# A nanobody against methylmalonyl-CoA/ethylmalonyl-CoA epimerase

A lysine on a loop of the target, a bacterial methylmalonyl-CoA/ethylmalonyl-CoA epimerase, stood out at this site: the starting nanobody met its charged tip with acidic side chains and also laid an aromatic ring against it. Every structure and binding effect described here was computed rather than measured.

Target sequence: MIKGIGHIGIFVSDIAAAVESLCKTFDLEMPAIKDVPERSMKVAVIPWGGAALELVEDYSKDGSVAHMVKERGSFIHHFCLVSDNIEADIAKLHDKGAQMATPEPVVGLRGKRIAFIKSGILDDVPIELSEP

Starting nanobody: QVQLVQSGGGLVQAGGSLRLSCAASVRDFRDYLMGWYRQAPGKQRELVADISSSGSTNYADSGKGRFTISRDNAKNTVYLQMNRLKPEDTAVYYCHAIDIYDLSDEAWGQGTQVTVSS

The predicted pose of the binder on its target:
């Protein structure tokens, strides 16, 4: 069952500056910043009202995400829905005629199993399913 | 594995037009944000324009109003129409594809020289 919105994924150029700015402005607790060196990414999760902001910095040399953030500034990449049974929810989505961009769930940046739903439900906005 | 093959480019007088094309060998072209970047000598590679599978476009200021990006999802091809070219548009132009679900999955075309003479 889909339980609700888990997080909004946002790419940023400097995650330390971004978390400081958000947390100071809105009086939020400073999160830990997790390094994921196999992806050349840093991740921070800011819990907020039952959902979270997931901030991601791509520090790869000449990576496309780094270039996109340089040209566009910070941007919202996706939103995430929490599933208590990801295989069952994928099966229900298939019965509704949706398809997965991720054929099998994979481990995401937060160490949770995730799967992206193929675009078309909300134009080209990426929608993630994630285990809690 | 995405492969991108560019065509078009060349030498043109200021005020002229060129059309760049880029064909992608992919399983599902609609999974990709397609774009054009350029790099002038001694400068960093910069975005020119990009286009989503639904046709939403984003243009850099340098070419806004003169350049038009488009895509043909049936032909797995993205285009850049460049009008009213200026000497400042002289650069190597690169086609770019990035998977919208796995932003580390990207590819670049081989590059094509565009030279605008005064």
């Amino acid at each position: 069952m889909i339980k609700g919105i888990g997080h909004i994924g946002i790419f940023v150029s400097d995650i330390a500056a971004a978390v400081e700015s958000l947390c100071k402005t809105f009086d939020l607790e400073m999160p830990a910043i997790k390094d994921v060196p196999e992806r050349s990414m840093k991740v921070a999760v800011i819990p907020w009202g039952g959902a979270a902001l997931e901030l991601v910095e791509d520090y790869s040399k000449d990576g496309s995400v780094a270039h996109m953030v340089k040209e566009r500034g910070s941007f919202i990449h996706h939103f995430c829905l929490v599933s208590d049974n990801i295989e069952a929810d994928i099966a229900k989505l298939h019965d509704k005629g949706a398809q997965m961009a991720t054929p099998e769930p994979v481990v995401g940046l937060r160490g949770k199993r995730i799967a992206f739903i193929k675009s078309g439900i909300l134009d080209d906005v990426p929608i993630e399913l994630s285990e809690p | 594995q995405v492969q991108l093959v560019q065509s078009g480019g060349g030498l043109v007088q200021a005020g002229g037009s060129l059309r760049l094309s880029c064909a992608a060998s992919v399983r599902d072209f609609r999974d990709y944000l397609m774009g054009w970047y350029r790099q002038a000598p001694g400068k960093q590679r910069e975005l020119v324009a990009d286009i989503s599978s639904s046709g939403s476009t984003n243009y850099a200021d340098s070419g806004k109003g003169r350049f038009t990006i488009s895509r043909d999802n049936a032909k797995n091809t993205v285009y850049l129409q460049m009008n009213r070219l200026k000497p400042e548009d002289t650069a190597v132009y690169y086609c770019h594809a990035i998977d919208i679900y796995d932003l580390s999955d990207e590819a670049w075309g081989q590059g094509t020289q565009v030279t605008v003479s005064s």

Residues are numbered sequentially along each chain, not by an antibody scheme. The lysine was the target's K118, which formed salt bridges with D28 and D31 in the binder's CDR1. CDR2 hydrogen-bonded to the target's D124 and paired with its R72. CDR3 reached from the target's K118 loop across the strand residues F11 and H77 to the helix carrying S64 and V65, while the framework touched the target's K70 and E71.

Each design added a mutation to the parent sequence, meaning the best one found up to that point, and was compared with it.

## 1. I100L

Introducing I100L into the binder lowered its predicted affinity for the target. In the parent sequence, I100 of CDR3 hydrogen-bonded through its backbone to the target's H77. The leucine variant could not be placed on the target with confidence, so its contacts were unknown.

Leucine has the same backbone and about the same volume as isoleucine, but branches one carbon further out. Branching next to the backbone may have helped hold the loop in shape. I100 was retained.

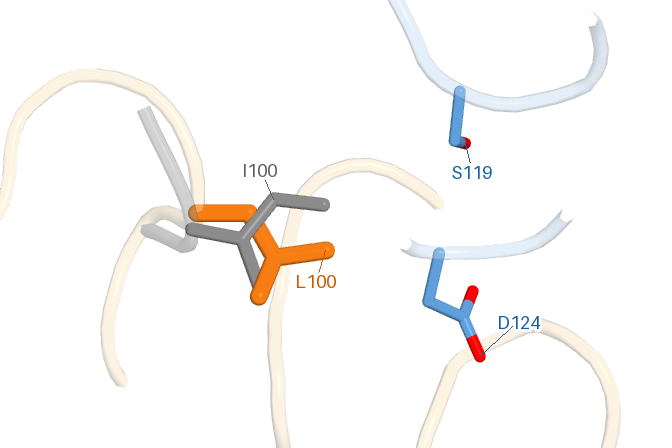
I100L near the target's S119 and D124, with the old side chain in gray, the new one in orange and target residues in blue. Only one of the repeated predictions is pictured each time, with dashes for its possible hydrogen bonds; the discussion ignores those that don't recur across predictions.

## 2. D31W

The predicted interaction with the target suffered in the D31W variant. The binder's D31, in CDR1, had formed a salt bridge with the target's K118, and with tryptophan there no reliable binding mode emerged. The mutation removed a negative charge beside a lysine and added a bulky ring, either of which could have been responsible. The aspartate stayed.

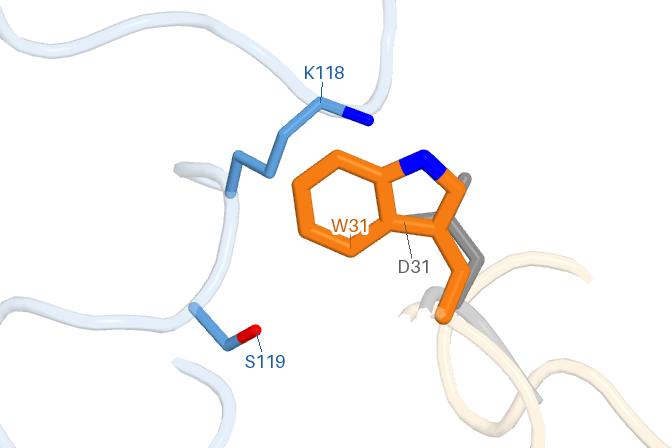
D31W beside the target's K118 and S119, with the variant laid onto the earlier design's pose.

## 3. S52T

Set against the parent sequence, the S52T variant was predicted to bind tighter. This CDR2 position hydrogen-bonded to the target's D124 and packed against it both before and after the mutation. Elsewhere, the binder's S53 gained a hydrogen bond to D124, and its D102 gained a salt bridge with the target's R39.

Threonine keeps the hydroxyl that suits a carboxylate partner and adds a methyl group, which may have steadied the loop. S52T was carried forward.

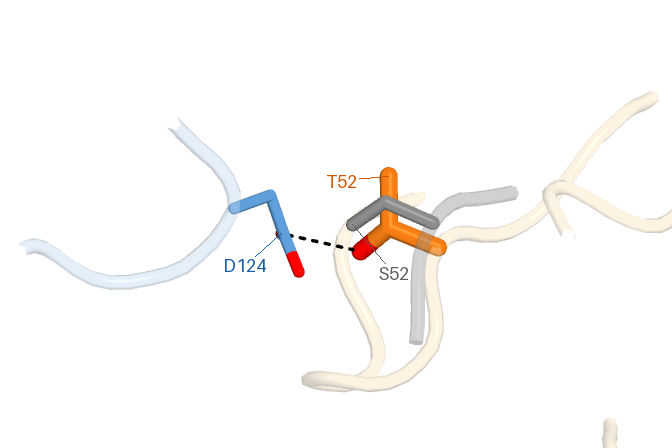
S52T next to the target's D124.

## 4. T52K

T52K had essentially no effect on predicted binding. The lysine still packed against the target's D124 but lacked threonine's hydrogen bond, and the recently gained contacts of the binder's S53 and D102 disappeared.

No salt bridge formed with D124, although a general attraction between the opposite charges might have offset the losses. The result cautioned against treating any of those polar contacts as essential. T52 remained in the parent sequence.

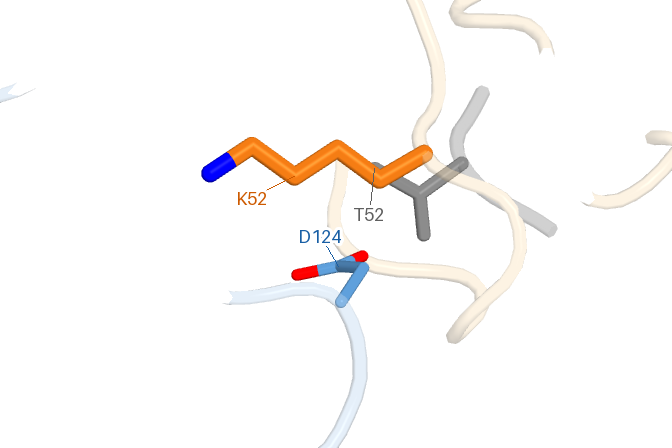
T52K next to the target's D124.

## 5. Y101I

Against the target, Y101I made for a worse binder in the predictions. Y101, in CDR3, had packed against the target's A101, F116, K118 and P126, and had hydrogen-bonded to S119, including its backbone. The isoleucine variant had no dependable modelled position.

Isoleucine is hydrophobic, but it is shorter than tyrosine and has neither a flat face nor a hydroxyl. Hydrophobicity alone was apparently not enough for this patch, and the mutation was dropped.

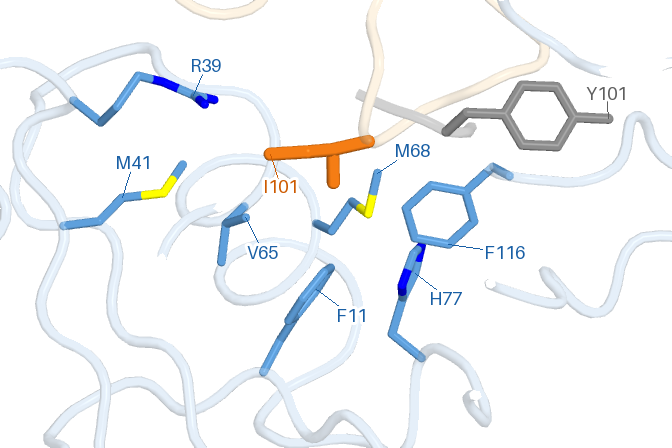
Y101I, drawn with the target's F11, R39, M41, V65, M68, H77 and F116.

## 6. Y101R

Putting Y101R into the binder sharply lowered its predicted affinity. The tyrosine's packing and its hydrogen bonds to the target's S119 again gave way to a complex that could not be modelled with confidence.

Arginine has reach and can donate hydrogen bonds, but it would bring a positive charge to a largely nonpolar patch beside the target's K118. Taken with the isoleucine result, this suggested that the site favored tyrosine's combination of an uncharged ring and a polar tip. Y101 was kept.

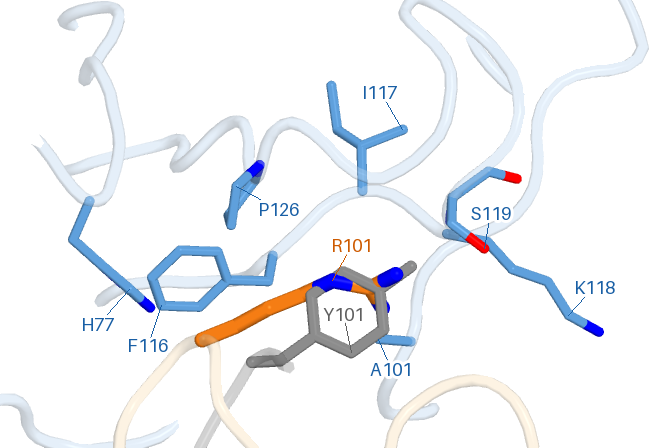
Y101R, drawn with the target's H77, A101, F116, I117, K118, S119 and P126.

## 7. S54G

The modelled interaction between the target and the S54G variant suffered. S54, in CDR2, had hydrogen-bonded to the target's D124, and glycine still did so through its backbone. Because a bond survived, the contacts only partly explained the decline. Glycine has no hydroxyl to offer and makes a loop more flexible, which may have raised the cost of ordering CDR2 against the target. The serine stayed.

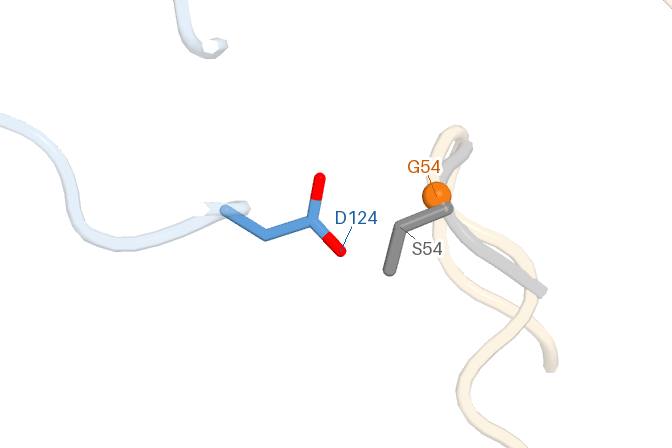
S54G next to the target's D124.

## 8. D50E

The D50E variant and the parent sequence were predicted to bind about equally well. Either acid at this CDR2 position formed a salt bridge with the target's R72. The long, flexible arginine could probably adjust to the extra methylene of glutamate. With nothing gained, D50 was retained.

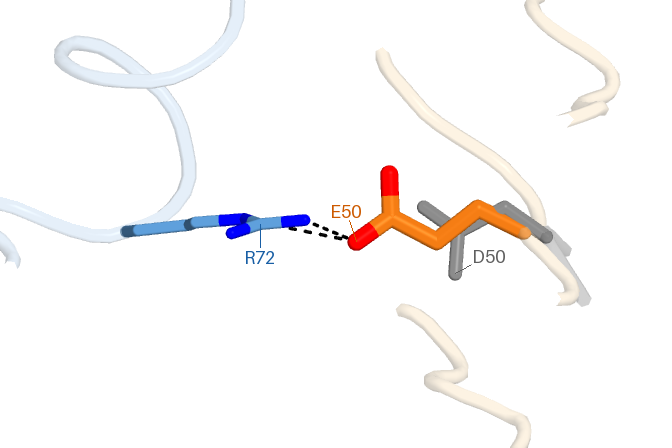
D50E facing the target's R72.

## 9. E106D

E106D improved predicted binding. This CDR3 residue packed against the target's S64 as either glutamate or aspartate, so the immediate contacts did not explain the gain. Aspartate carries the same charge on a shorter, less mobile side chain, which may have fitted better against the small serine on the helix. E106D joined S52T in the parent sequence.

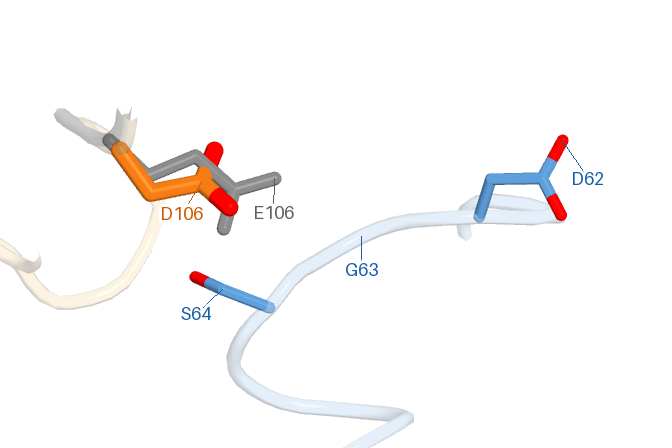
E106D near the target's D62, G63 and S64.

## 10. L103Q

L103Q made for a much worse predicted binder against the target. In the parent sequence, L103 of CDR3 nestled among the target's F11, V65, M68, F75 and H77. Glutamine still touched F11, V65 and H77 and added a hydrogen bond to H77, but it lost M68 and F75. The binder also shifted, and its D106 no longer packed against the target's S64.

A polar amide gives up favorable contacts with water on entering a mostly hydrophobic pocket, and the new hydrogen bond apparently did not repay that cost. L103 was kept.

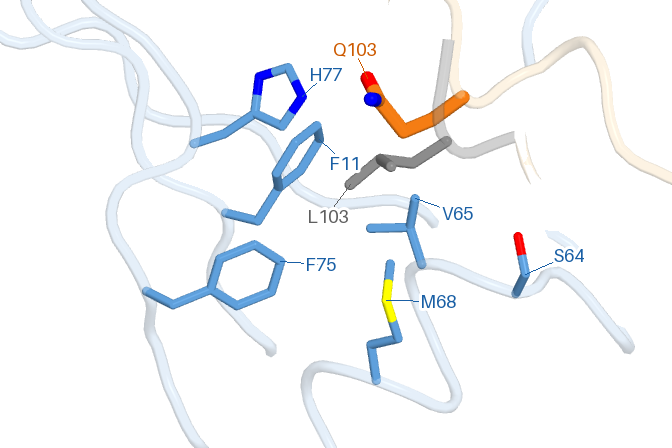
L103Q among the target's F11, S64, V65, M68, F75 and H77.

## 11. I98V

Introducing I98V raised the binder's predicted affinity for the target. I98, in CDR3, had packed against the target's S64 and M68, whereas valine touched only S64. The gain therefore came with less contact at this position. Valine keeps the branch next to the backbone but is a carbon smaller, and it may have let CDR3 settle more comfortably against the helix. I98V was carried forward.

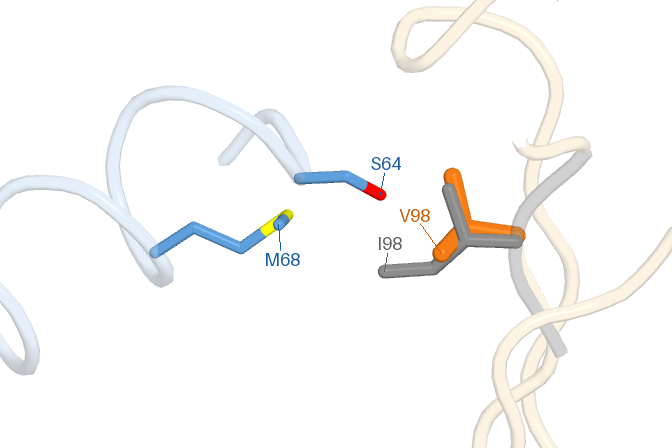
I98V beside the target's S64 and M68.

## 12. I100Y

The predicted interaction with the target suffered greatly in the I100Y variant. Tyrosine kept the backbone hydrogen bond to the target's H77, added one to the backbone of D124, and packed against D124 and P126. The binder's H96 and L103 also gained contacts with the target's S64, and its W108 with the target's H67. However, the binder's S54 lost a backbone hydrogen bond to D124, and its D106 lost a hydrogen bond it had by then formed to S64.

The added contacts were a poor guide to the outcome. The ring may have crowded the place where CDR2 met the target, and, like leucine, tyrosine lacks isoleucine's branch next to the backbone. I100 stayed.

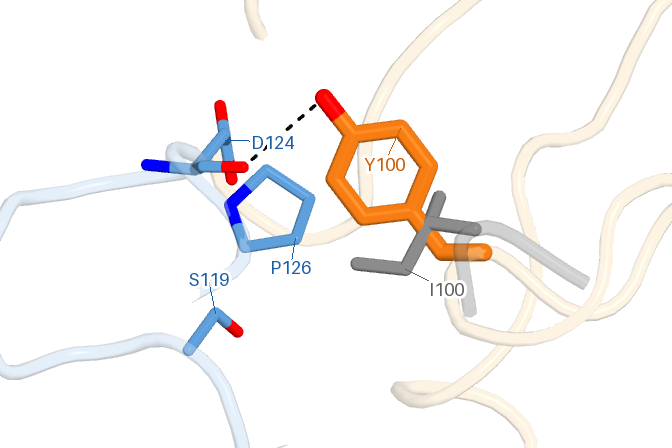
I100Y near the target's S119, D124 and P126.

## 13. D105I

Compared with the parent sequence, the D105I variant was expected to bind tighter. Neither residue at this CDR3 position made lasting contact with the target. Nearby, the binder's D106 gained a hydrogen bond to the backbone of the target's S64, and framework residue W108 packed against the target's H67. The binder's S54 lost its backbone hydrogen bond to D124, and its Y101 lost contact with the target's P126.

The benefit was probably indirect. Removing a charge from an acidic stretch of CDR3, or adding a branched side chain, may have favored a loop shape that suited the helix. D105I entered the parent sequence.

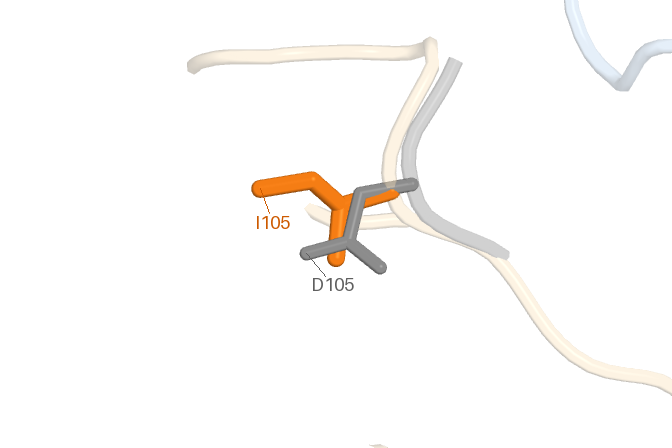
D105I, with no target residue close enough to be drawn.

## 14. D28N

D28N greatly weakened predicted binding. D28, in CDR1, had formed a salt bridge with the target's K118. The variant adopted a different binding mode, in which N28 hydrogen-bonded to the target's S64 instead.

Asparagine is nearly the same size and shape as aspartate, so this was a fairly clean test of charge. The salt bridge seemed to help set the orientation of the whole nanobody. D28 was retained.

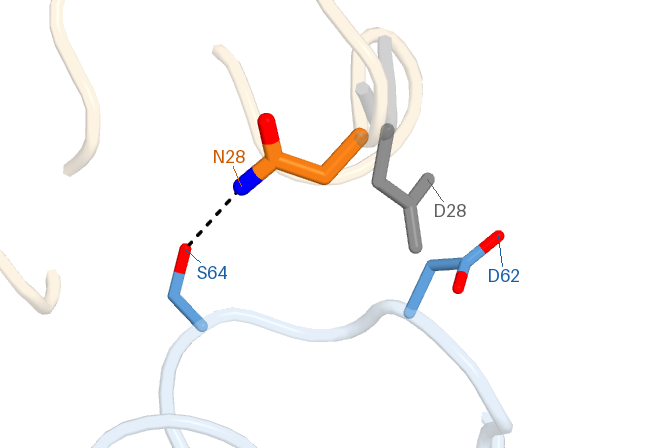
D28N near the target's D62 and S64, with the old binder laid onto the new pose.

## 15. S104T

Against the target, S104T left the binder about unchanged in the predictions. S104, in CDR3, only grazed the target's R39, and threonine only brushed its M41 and D58. With so little contact, the extra methyl group presumably had little to gain or disturb. The parent sequence kept S104.

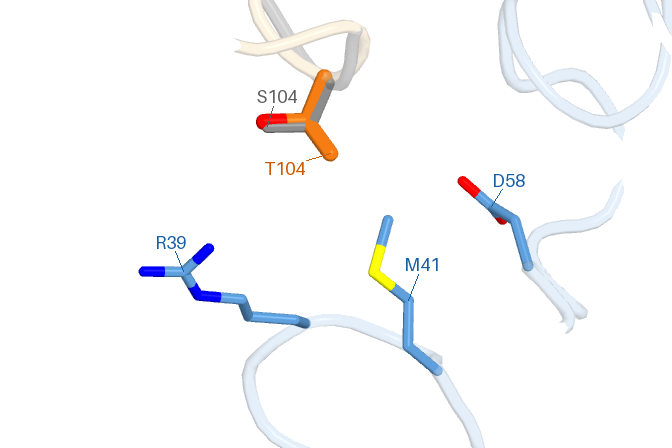
S104T near the target's R39, M41 and D58.

## 16. R30N

Introducing R30N kept the binder's predicted affinity about where it was. Both arginine and asparagine at this CDR1 position made only glancing contact with the target's S119. Unlike the aspartates on either side, the binder's R30 had no salt bridge to the target, which may explain why its charge was dispensable. The mutation was not adopted.

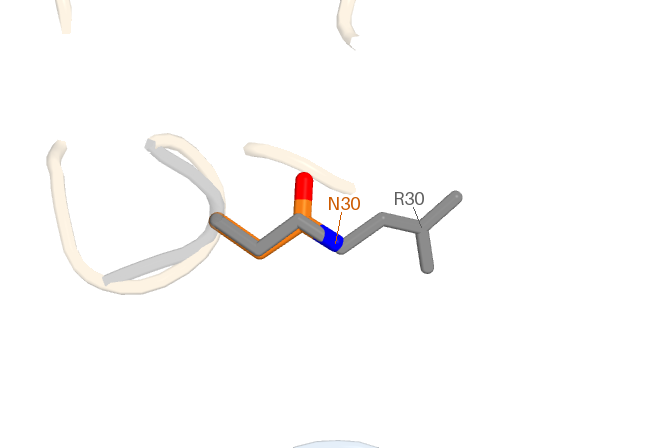
R30N, with no target residue close enough to be drawn.

## The best design

The best design was S52T/I98V/D105I/E106D. It was predicted to bind far better than the starting nanobody, and its interface was modelled with confidence.

Final nanobody: QVQLVQSGGGLVQAGGSLRLSCAASVRDFRDYLMGWYRQAPGKQRELVADITSSGSTNYADSGKGRFTISRDNAKNTVYLQMNRLKPEDTAVYYCHAVDIYDLSIDAWGQGTQVTVSS

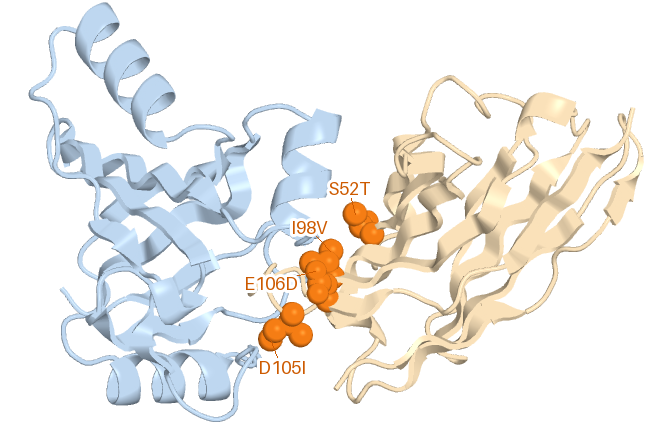
The whole final complex, with the target in pale blue, the binder in pale orange and the side chains that differ from the start as orange spheres.

## What this target wants from a binder

The predictions favored keeping the original anchors. These were aspartates at binder positions 28 and 31 for the target's K118, tyrosine at 101 for the patch around A101, F116 and S119, and leucine at 103 for the pocket lined by F11, V65, M68, F75 and H77. Isoleucine was preferred at binder position 100, whose backbone bonded to the target's H77.

Around those anchors, modelled binding favored small hydroxyl side chains facing the target's D124, namely T52 and S54, although lysine was tolerated at 52. Beside the target's S64, it favored the shorter V98 and D106, with isoleucine at the non-contacting position 105. The binder's Y37, Q44, L47 and W108 met the target's H67, K70 and E71, and its H96 and D102 bonded to S64 and R39 respectively, but none of these positions was varied. Binder positions 30, 50 and 104 tolerated the substitutions tried, and the salt bridge from D50 was no longer among the final contacts.

The predictions argued against removing the negative charges facing the target's K118, replacing the binder's Y101 with an aliphatic or cationic residue, or putting a polar side chain at 103. They also disfavored leucine or tyrosine at 100 and glycine at 54. A close fit around the existing anchors appeared to matter more than additional contacts.